The target was the NIF system FeS cluster assembly NifU C-terminal domain-containing protein.

Target sequence: MREKVIQVLEQVRPFLQRDGGDVEFVDVDENGVVKVKLRGACGSCPGALYTLKNGIERTLKQHVPEVKEVVRVE

Starting antibody Fv, numbered sequentially along each chain: VH: EVQLVESGGGLVQPGGSLRLSCAASGFTISNLYMHWVRQAPGKGLEWVAYIHPGRGTIDYADSVKGRFTISADTSKNTAYLQMNSLRAEDTAVYYCSRTDEDLNFIRPLAYWGQGTLVTVSS VL: DIQMTQSPSSLSASVGDRVTITCRASQAIKNAVAWYQQKPGKAPKLLIYAAALLQSGVPSRFSGSGSGTDFTLTISSLQPEDFATYYCQSLDKKATFGQGTKVEIK

Folding the sequences together gives this model.
């Protein structure tokens, strides 16, 4: 699960980086909760980060069925 | 449910004009890329233009630049393609398409309308 | 501008065959590629985005790979409903399509 989560996140990083952001994998627990850091100061308003978190979560759930949710950490 | 409904296609003479509409429902167009993609009879897909209404970002394929204008009216949740100086090679089915809101950072064309036929002939 | 060149233009295959279609971008675009399926008289359907990520509801026999300039779409075991035309598209800059690959029954 952990290795697959990292692989999927690497597939989405180029698109975030194109827009001046990024995503960093932090951890995944046994319940399928994935922790990430979202980066990009100018694009980091709460609404934009909420939308990115949802898009990353949808992508992870489609490709790693064990994933329950994605949470943003500091 | 997401729906895209194209209208305004028809028969038009060379040199004429036509305006296509793409009425959107189930989402708002203001923060998405809206596209026009055409397909001539028996041919492949050709991207025509896109607009991001909220950002005001617009671009065109070289084959239509200067003749076609893409626009959007967010109050009507509708995108438009104004086609001027039409030529026989503009004959095609014109599809409206949008990106997925949750995947707007990737921008794949996840939703397509049924298309509207434009025929440019004498 | 990015040009997308598909190969082959058409192919014939039997049910159960493994099918591979390639797409070359004129410039490096990392993984910014999508793949579409189109059946006659229908709008295109998104299959793959970001070179390798499967769209929701698309069967797992479809897969994508590649990075940089060279990309592939693979159908691991062709089904009767997979006879269609397939297009690649750049997700970088303009939304340029390849010319298509028609997959026909042998």
């Amino acid at each position: 699960m952990r290795e697959k989560v990292i692989q999927v996140l690497e597939q989405v990083r180029p698109f975030l980086q194109r827009d001046g952001g990024d995503v960093e994998f932090v951890d995944v627990d046994e319940n399928g909760v994935v922790k990430v850091k979202l980066r990009g100061a100018c694009g980091s308003c709460p609404g934009a980060l909420y939308t990115l978190k949802n898009g990353i979560e949808r992508t992870l759930k489609q490709h790693v069925p064990e994933v329950k949710e994605v949470v943003r950490v500091e | 449910e997401v729906q895209l409904v194209e209208s305004g296609g028809g028969l038009v003479q060379p040199g004429g004009s036509l305006r296509l509409s793409c009425a959107a429902s189930g989402f708002t167009i203001s923060n998405l890329y809206m596209h026009w993609v055409r397909q001539a009879p028996g041919k492949g897909l050709e991207w025509v233009a896109y607009i991001h209404p909220g950002r005001g970002t617009i671009d065109y394929a070289d084959s239509v630049k200067g003749r076609f204008t893409i626009s959007a009216d967010t109050s009507k949740n509708t995108a438009y393609l104004q086609m001027n100086s039409l030529r026989a090679e503009d004959t095609a089915v014109y599809y409206c398409s949008r990106t997925d809101e949750d995947l707007n950072f990737i921008r794949p064309l996840a939703y397509w309308g049924q298309g509207t036929l434009v025929t440019v002939s004498s | 501008d990015i040009q997308m060149t598909q190969s082959p233009s058409s192919l014939s295959a039997s049910v159960g065959d493994r099918v591979t279609i390639t797409c070359r971008a004129s410039q490096a675009i990392k993984n910014a590629v999508a793949w579409y399926q189109q059946k006659p008289g229908k709008a295109p359907k998104l299959l793959i985005y970001a070179a390798a990520l499967l769209q929701s509801g698309v069967p797992s026999r479809f897969s994508g790979s590649g990075s940089g300039t060279d990309f592939t779409l693979t159908i691991s075991s062709l089904q009767p409903e997979d006879f269609a035309t397939y297009y690649c598209q750049s997700l970088d800059k303009k939304a340029t399509f390849g010319q298509g690959t028609k997959v026909e029954i042998k």

Every structure and effect reported here was computed by a predictive model, not measured.

## Mutant 1

The mutations were heavy-chain D to E at position 102 (CDR-H3) and light-chain A to V at position 52 (CDR-L2). D102 had grazed target N54, G55 and R58, and A52 target Q11. The pair was predicted to strengthen binding and became the parent. E102 packed against target N54 and formed a salt bridge with R58, while V52 packed against target Q11. Longer side chains probably closed both gaps, although heavy-chain R107 lost its salt bridge to target D19.

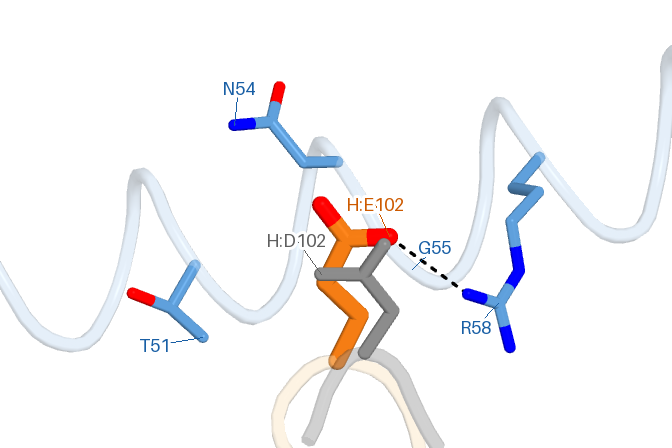
Heavy-chain D to E at position 102 near target N54, G55 and R58, with the old side chain gray, the new orange and the target blue. Dashes in these pictures mark polar contacts in a single prediction; the description keeps to bonds found in a majority of the models.

## Mutant 2

Heavy-chain D to A at position 100 and L to F at 103, both in CDR-H3, accompanied light-chain L to V at 54. D100 had paired with target R58, L103 had contacted target G55 and R58, and the L54 backbone had hydrogen-bonded to target Q62 and H63. This mutant was less likely to bind, by the model. A100 made no lasting contact, F103 moved to target Q62, and V54 only brushed H63. Heavy-chain E102 also lost its salt bridge, so leaving target R58 without either acidic partner may have been costly.

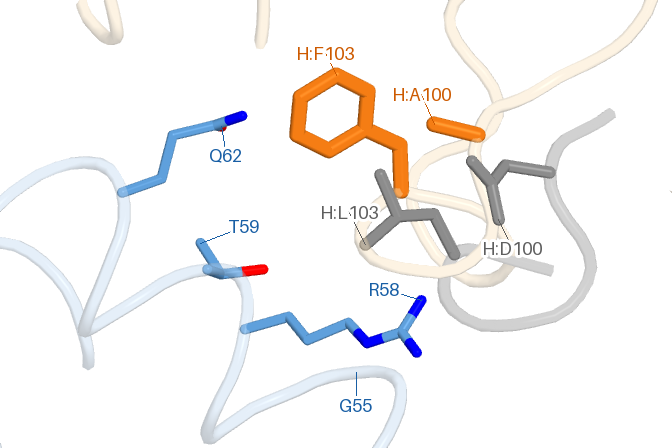
Heavy-chain D to A at position 100 and L to F at 103, near target G55, R58 and Q62.

## Mutant 3

Heavy-chain F to I at position 105 (CDR-H3) was combined with light-chain L to P at 54. F105 had packed against target V12, F15, L16 and L52, with a backbone hydrogen bond to R18, and L54 had bonded to target Q62 and H63. The changes were expected to reduce affinity sharply. I105 reached only target L16 and G55, suggesting that it underfilled the hydrophobic patch. P54, lacking an amide hydrogen, merely rested against target H63.

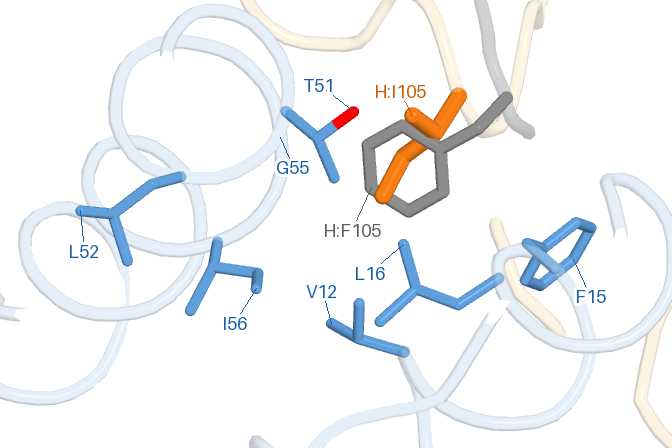
Heavy-chain F to I at position 105, near target V12, F15, L16 and L52.

## Mutant 4

The heavy-chain mutations were Y to A at position 33 (CDR-H1), T to S at 57 (CDR-H2) and T to L at 99 (CDR-H3). None of the old residues touched the target steadily. The set was expected to help and was carried forward. The new residues also stayed off the target, but heavy-chain R107 regained its salt bridge with target D19. Any benefit was presumably indirect, perhaps through loop shape.

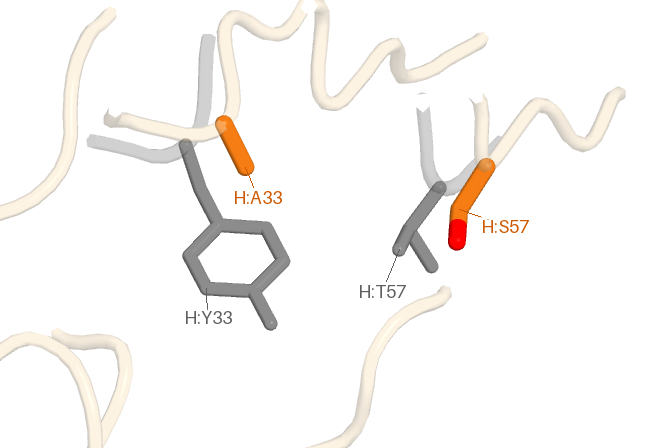
Heavy-chain Y to A at position 33 and T to S at 57, with no target residue close enough to draw.

## Mutant 5

The heavy chain received F to I at position 105 and R to Q at 107. F105 had covered the hydrophobic patch, and R107 had paired with target D19 while lying near the like-charged R18. Binding was predicted to weaken greatly. I105 contacted target F15, L16 and G55 but missed V12 and L52, and Q107 had no stable contact. As in mutant 3, heavy-chain D100 lost target R58, suggesting that isoleucine at 105 unsettled the wider loop.

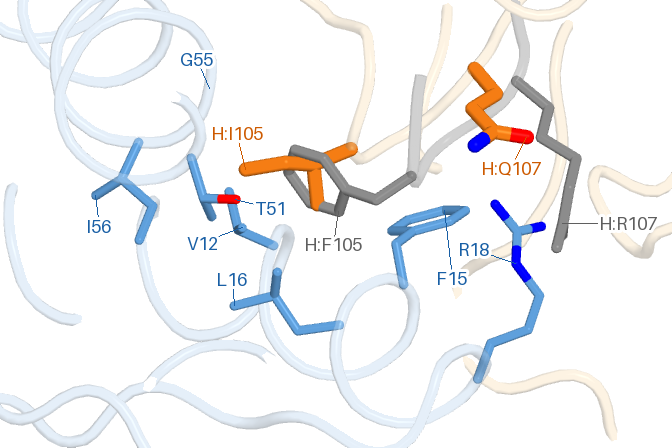
Heavy-chain F to I at position 105 and R to Q at 107, near target F15, L16 and R18.

## Mutant 6

Heavy-chain N to Q at position 104 and P to M at 108 replaced CDR-H3 residues with no consistent target contact. The mutations were expected to enhance affinity, and this mutant became the parent. Neither new residue engaged the target, but heavy-chain E102 gained packing against target T51, as did heavy-chain R107 against target R18. Removing proline's backbone constraint may have let the loop settle, though neither mutation was tested alone.

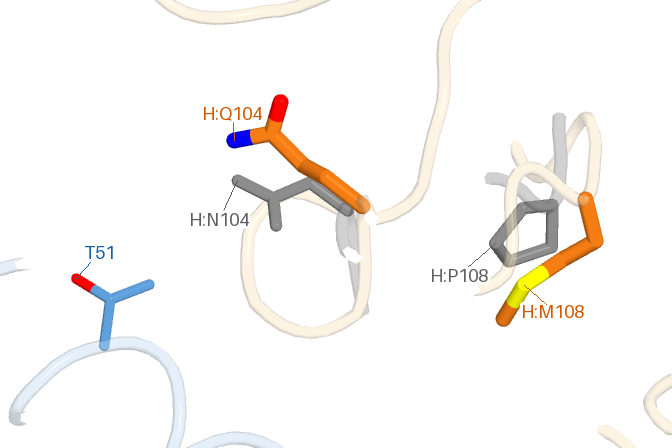
Heavy-chain N to Q at position 104 and P to M at 108, with target T51.

## Mutant 7

The light chain received N to I at position 31 (CDR-L1) and Q to H at 55 (CDR-L2). N31 had hydrogen-bonded to the side chain and backbone of target Q11 and packed against F15, whereas Q55 had skimmed target Q62. The pair was expected to hurt. I31 packed against target P14, F15 and R18, and H55 remained peripheral. Nonpolar contact apparently did not repay the lost hydrogen bonds.

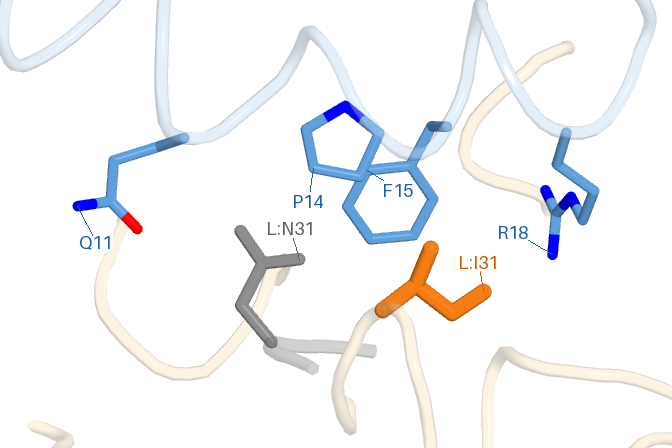
Light-chain N to I at position 31, near target Q11, P14, F15 and R18.

## Mutant 8

Heavy-chain L to M at position 103 and I to R at 106 altered CDR-H3 residues that lay against target G55 and F15, respectively. By the model, the mutant was far less likely to bind. No reliable pose emerged, so new contacts could not be assigned. Placing a charge at a hydrophobic contact was one possible cause.

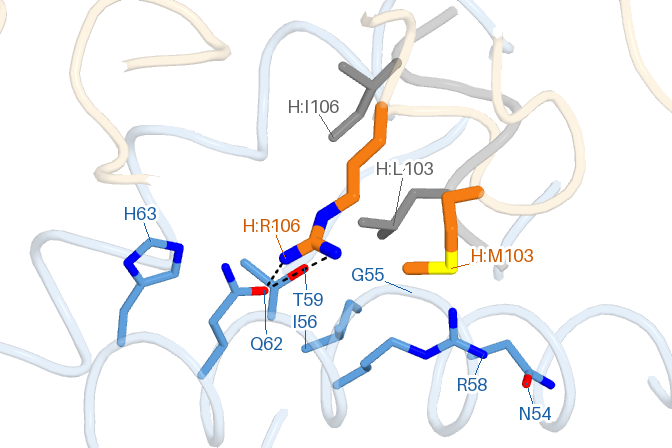
Heavy-chain L to M at position 103 and I to R at 106, near target G55, R58 and T59.

## Mutant 9

The heavy-chain mutations were A to E at position 33 and I to T at 58 (CDR-H2), neither at a steady target contact. Predicted affinity was essentially unchanged, and the parent was retained. Both new residues stayed off the target. Heavy-chain R107 lost its packing on target R18 and salt bridge with D19, suggesting that these were dispensable.

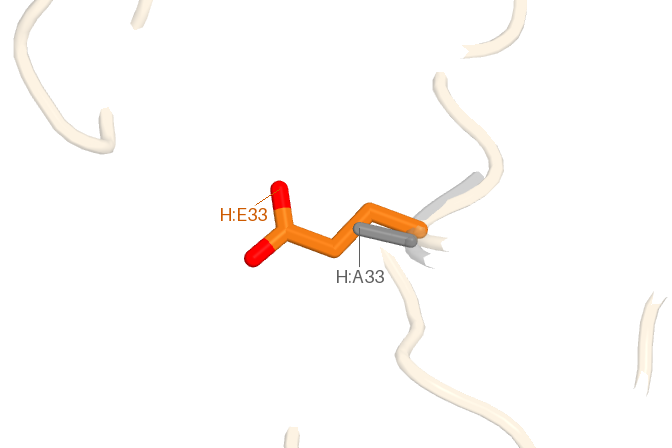
Heavy-chain A to E at position 33, with no target residue near enough to show.

## Mutant 10

Heavy-chain E to Y at position 102 accompanied light-chain L to S at 54. E102 had contacted target T51, N54 and R58, and the L54 backbone had bonded to target Q62 and H63. The pair was expected neither to help nor to hurt, and was not kept. Y102 packed against target T51, N54 and G55, perhaps offsetting the lost salt bridge. S54 preserved the backbone bond to target H63, which needed no leucine side chain.

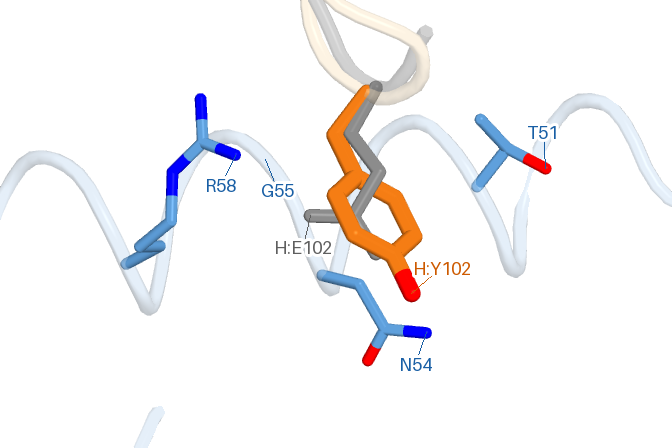
Heavy-chain E to Y at position 102, near target T51, N54, G55 and R58.

## Mutant 11

The heavy chain received F to W at position 105 and I to Y at 106. F105 had occupied the hydrophobic patch, and I106 had touched target F15. A large reduction in affinity was expected. W105 kept the old contacts and added target G55 and I56, while Y106 stayed on F15. However, light-chain N31 and V52 lost their bonds and packing, respectively, with target Q11. The bulkier rings may have displaced the light chain.

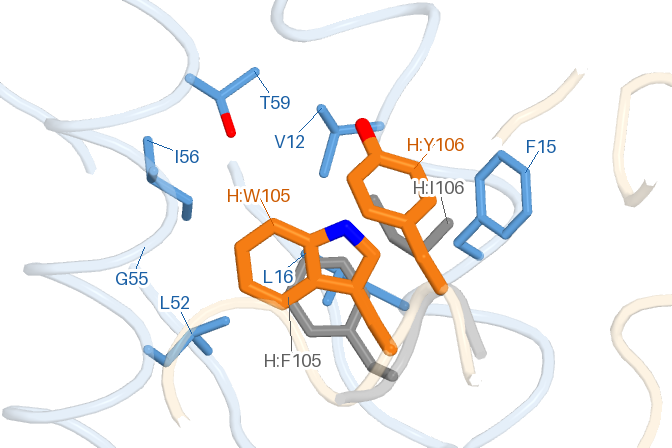
Heavy-chain F to W at position 105 and I to Y at 106, near target V12, F15, L16 and I56.

## Mutant 12

Heavy-chain F to L at position 105 and I to Y at 106 were joined by light-chain L to Y at 53 (CDR-L2). F105 and I106 had shared target F15, and L53 had packed against target Q11 and H63. The combination was predicted to weaken binding substantially. The pose shifted, with L105 on target L16, G55 and I56, Y106 on V12, F15 and T59, and Y53 adding a hydrogen bond to Q11. Heavy-chain D100 lost target R58, consistent with a poorly seated loop.

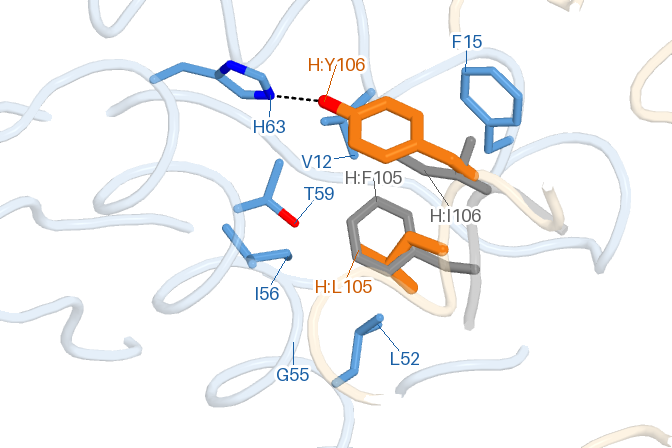
Heavy-chain F to L at position 105 and I to Y at 106 near target V12, F15 and G55, with the old binder laid onto the new pose.

## Mutant 13

The heavy-chain mutations were E to R at position 102 and L to A at 103. E102 had paired with target R58, and L103 had covered target G55. The model made this mutant much less likely to bind and gave no dependable pose. Repulsion from target R58, lost leucine packing, or both could have been responsible.

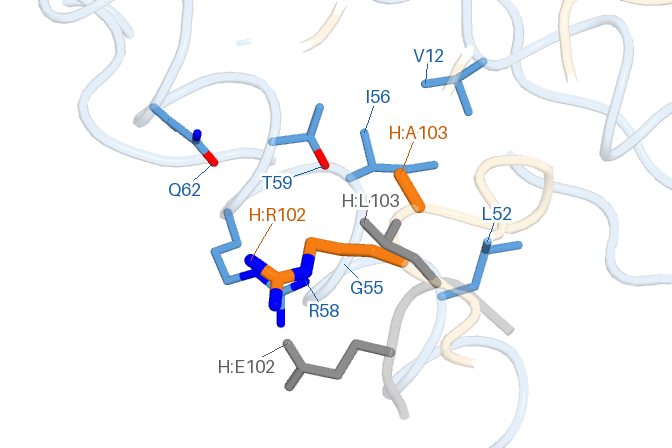
Heavy-chain E to R at position 102 and L to A at 103, laid onto the parent's pose near target G55 and R58.

## Mutant 14

The light chain received N to H at position 31, Y to F at 49 (framework) and L to R at 91 (CDR-L3). N31 had bonded to target Q11, and Y49 had grazed target T59, Q62 and H63. L91 had packed against target F15, with a backbone bond to R18. The set was expected to hurt badly. H31 retained a bond to target Q11 but not to its backbone, F49 packed against T59, and R91 scarcely reached R18. Trading F15 packing for a positive charge near target R18 probably contributed.

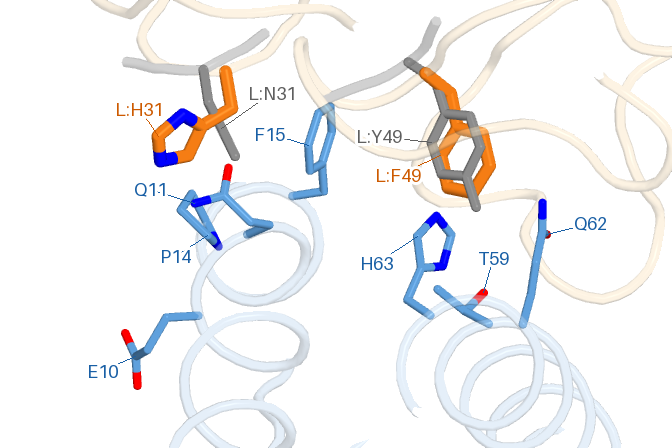
Light-chain N to H at position 31 and Y to F at 49, near target Q11, F15 and T59.

## Mutant 15

Heavy-chain I to T at position 106 was paired with light-chain S to G at 56 (CDR-L2). I106 had packed against target F15, and S56 had brushed target Q62. Affinity was expected to fall. Both new residues kept those contacts, but light-chain L54 lost its backbone bond to target Q62. Smaller, more polar threonine may also have suited the F15 ring less well.

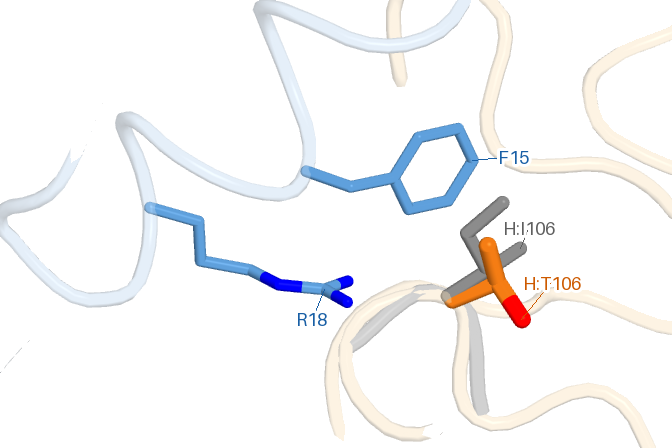
Heavy-chain I to T at position 106, near target F15 and R18.

## Mutant 16

Heavy-chain E to Y at position 102 came with light-chain N to R at 31 and S to T at 56. E102 had paired with target R58, N31 had bonded to target Q11, and S56 had skimmed target Q62. The mutations were predicted to weaken binding. Y102 packed as in mutant 10, T56 bonded to target Q62, and R31 touched Q11 and F15 without hydrogen bonding. Since Y102 had been tolerated earlier, losing N31 was the likelier cause.

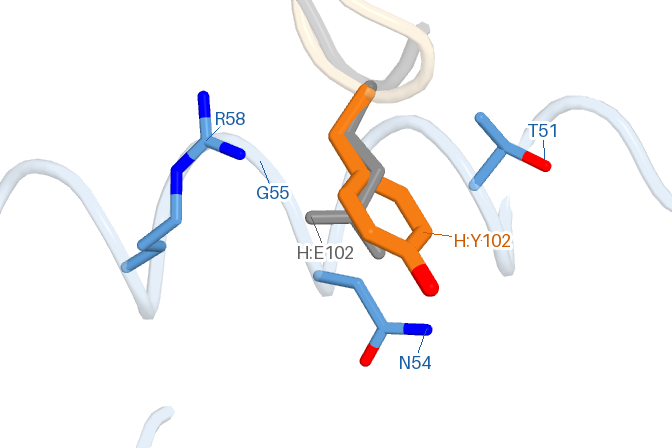
Heavy-chain E to Y at position 102, beside target T51, N54, G55 and R58.

## Mutant 17

Heavy-chain I to W at position 106 and R to W at 107 accompanied light-chain Q to L at 55. I106 had contacted target F15, R107 target R18 and D19, and Q55, marginally, target Q62. The changes were expected to reduce affinity markedly. W106 spread over target Q11, V12 and F15, W107 only grazed R18, and L55 lost contact. Heavy-chain F105 and light-chain N31 both left target F15, suggesting that W106 crowded them out.

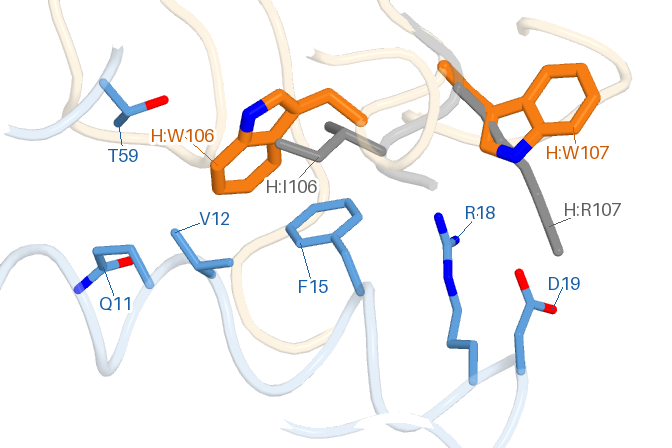
Heavy-chain I to W at position 106 and R to W at 107, near target V12, F15, R18 and D19.

## Mutant 18

The mutations were heavy-chain L to Y at position 103 and light-chain S to G at 56. L103 had lain against target G55, and S56 at the edge of target Q62. This mutant was far less likely to bind, by the model, and its pose was unresolved. Because mutant 15 had held a pose with light-chain G56, suspicion fell on tyrosine, which may have fitted poorly against the target helix.

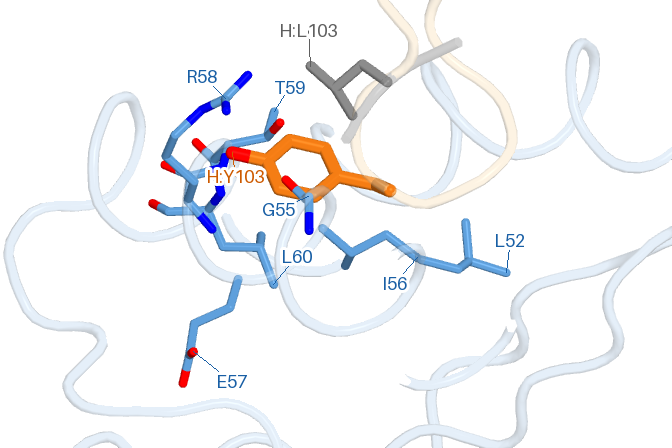
Heavy-chain L to Y at position 103, laid onto the parent's pose near target G55, R58 and T59.

## Final design and target preferences

Mutant 6 was the best design, with a confidently modelled interface and much stronger predicted binding than the start. It carried heavy-chain A33, S57, L99, E102, Q104 and M108, and light-chain V52.

Final sequence: VH: EVQLVESGGGLVQPGGSLRLSCAASGFTISNLAMHWVRQAPGKGLEWVAYIHPGRGSIDYADSVKGRFTISADTSKNTAYLQMNSLRAEDTAVYYCSRLDEELQFIRMLAYWGQGTLVTVSS VL: DIQMTQSPSSLSASVGDRVTITCRASQAIKNAVAWYQQKPGKAPKLLIYAAVLLQSGVPSRFSGSGSGTDFTLTISSLQPEDFATYYCQSLDKKATFGQGTKVEIK

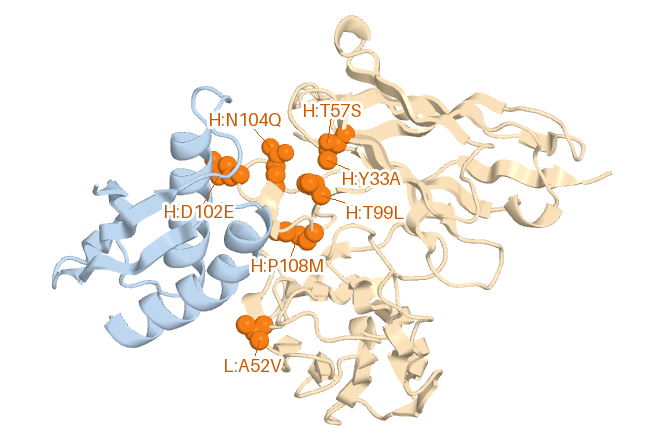
The final complex, with the target pale blue, the binder pale orange and side chains that differ from the start as orange spheres.

Mutations were always tested in groups, so preferences at single positions remained inferences. The predictions favored a closely fitted hydrophobic center: heavy-chain F105 on target V12, F15, L16 and L52, with heavy-chain I106 and light-chain A32, A50 and L91 around target F15. They also favored heavy-chain L103 against target G55 and an acidic heavy-chain D100 facing target R58. Heavy-chain position 102 suited glutamate, although tyrosine appeared tolerable.

On the light chain, the predictions favored the small amide of N31 bonding to target Q11, nonpolar V52 and L53 packing beside it, and a backbone at 54 able to bond to target H63. The salt bridge from heavy-chain R107 to target D19 seemed optional.

Every mutant that replaced heavy-chain L103, F105 or I106, or light-chain N31, was predicted to bind more weakly. The predictions argued against extra bulk around target F15, smaller aliphatic residues at heavy-chain 105, and new positive charges near target R18 or R58. They favored keeping the center intact while modestly lengthening side chains at its rim and varying residues that did not touch the target.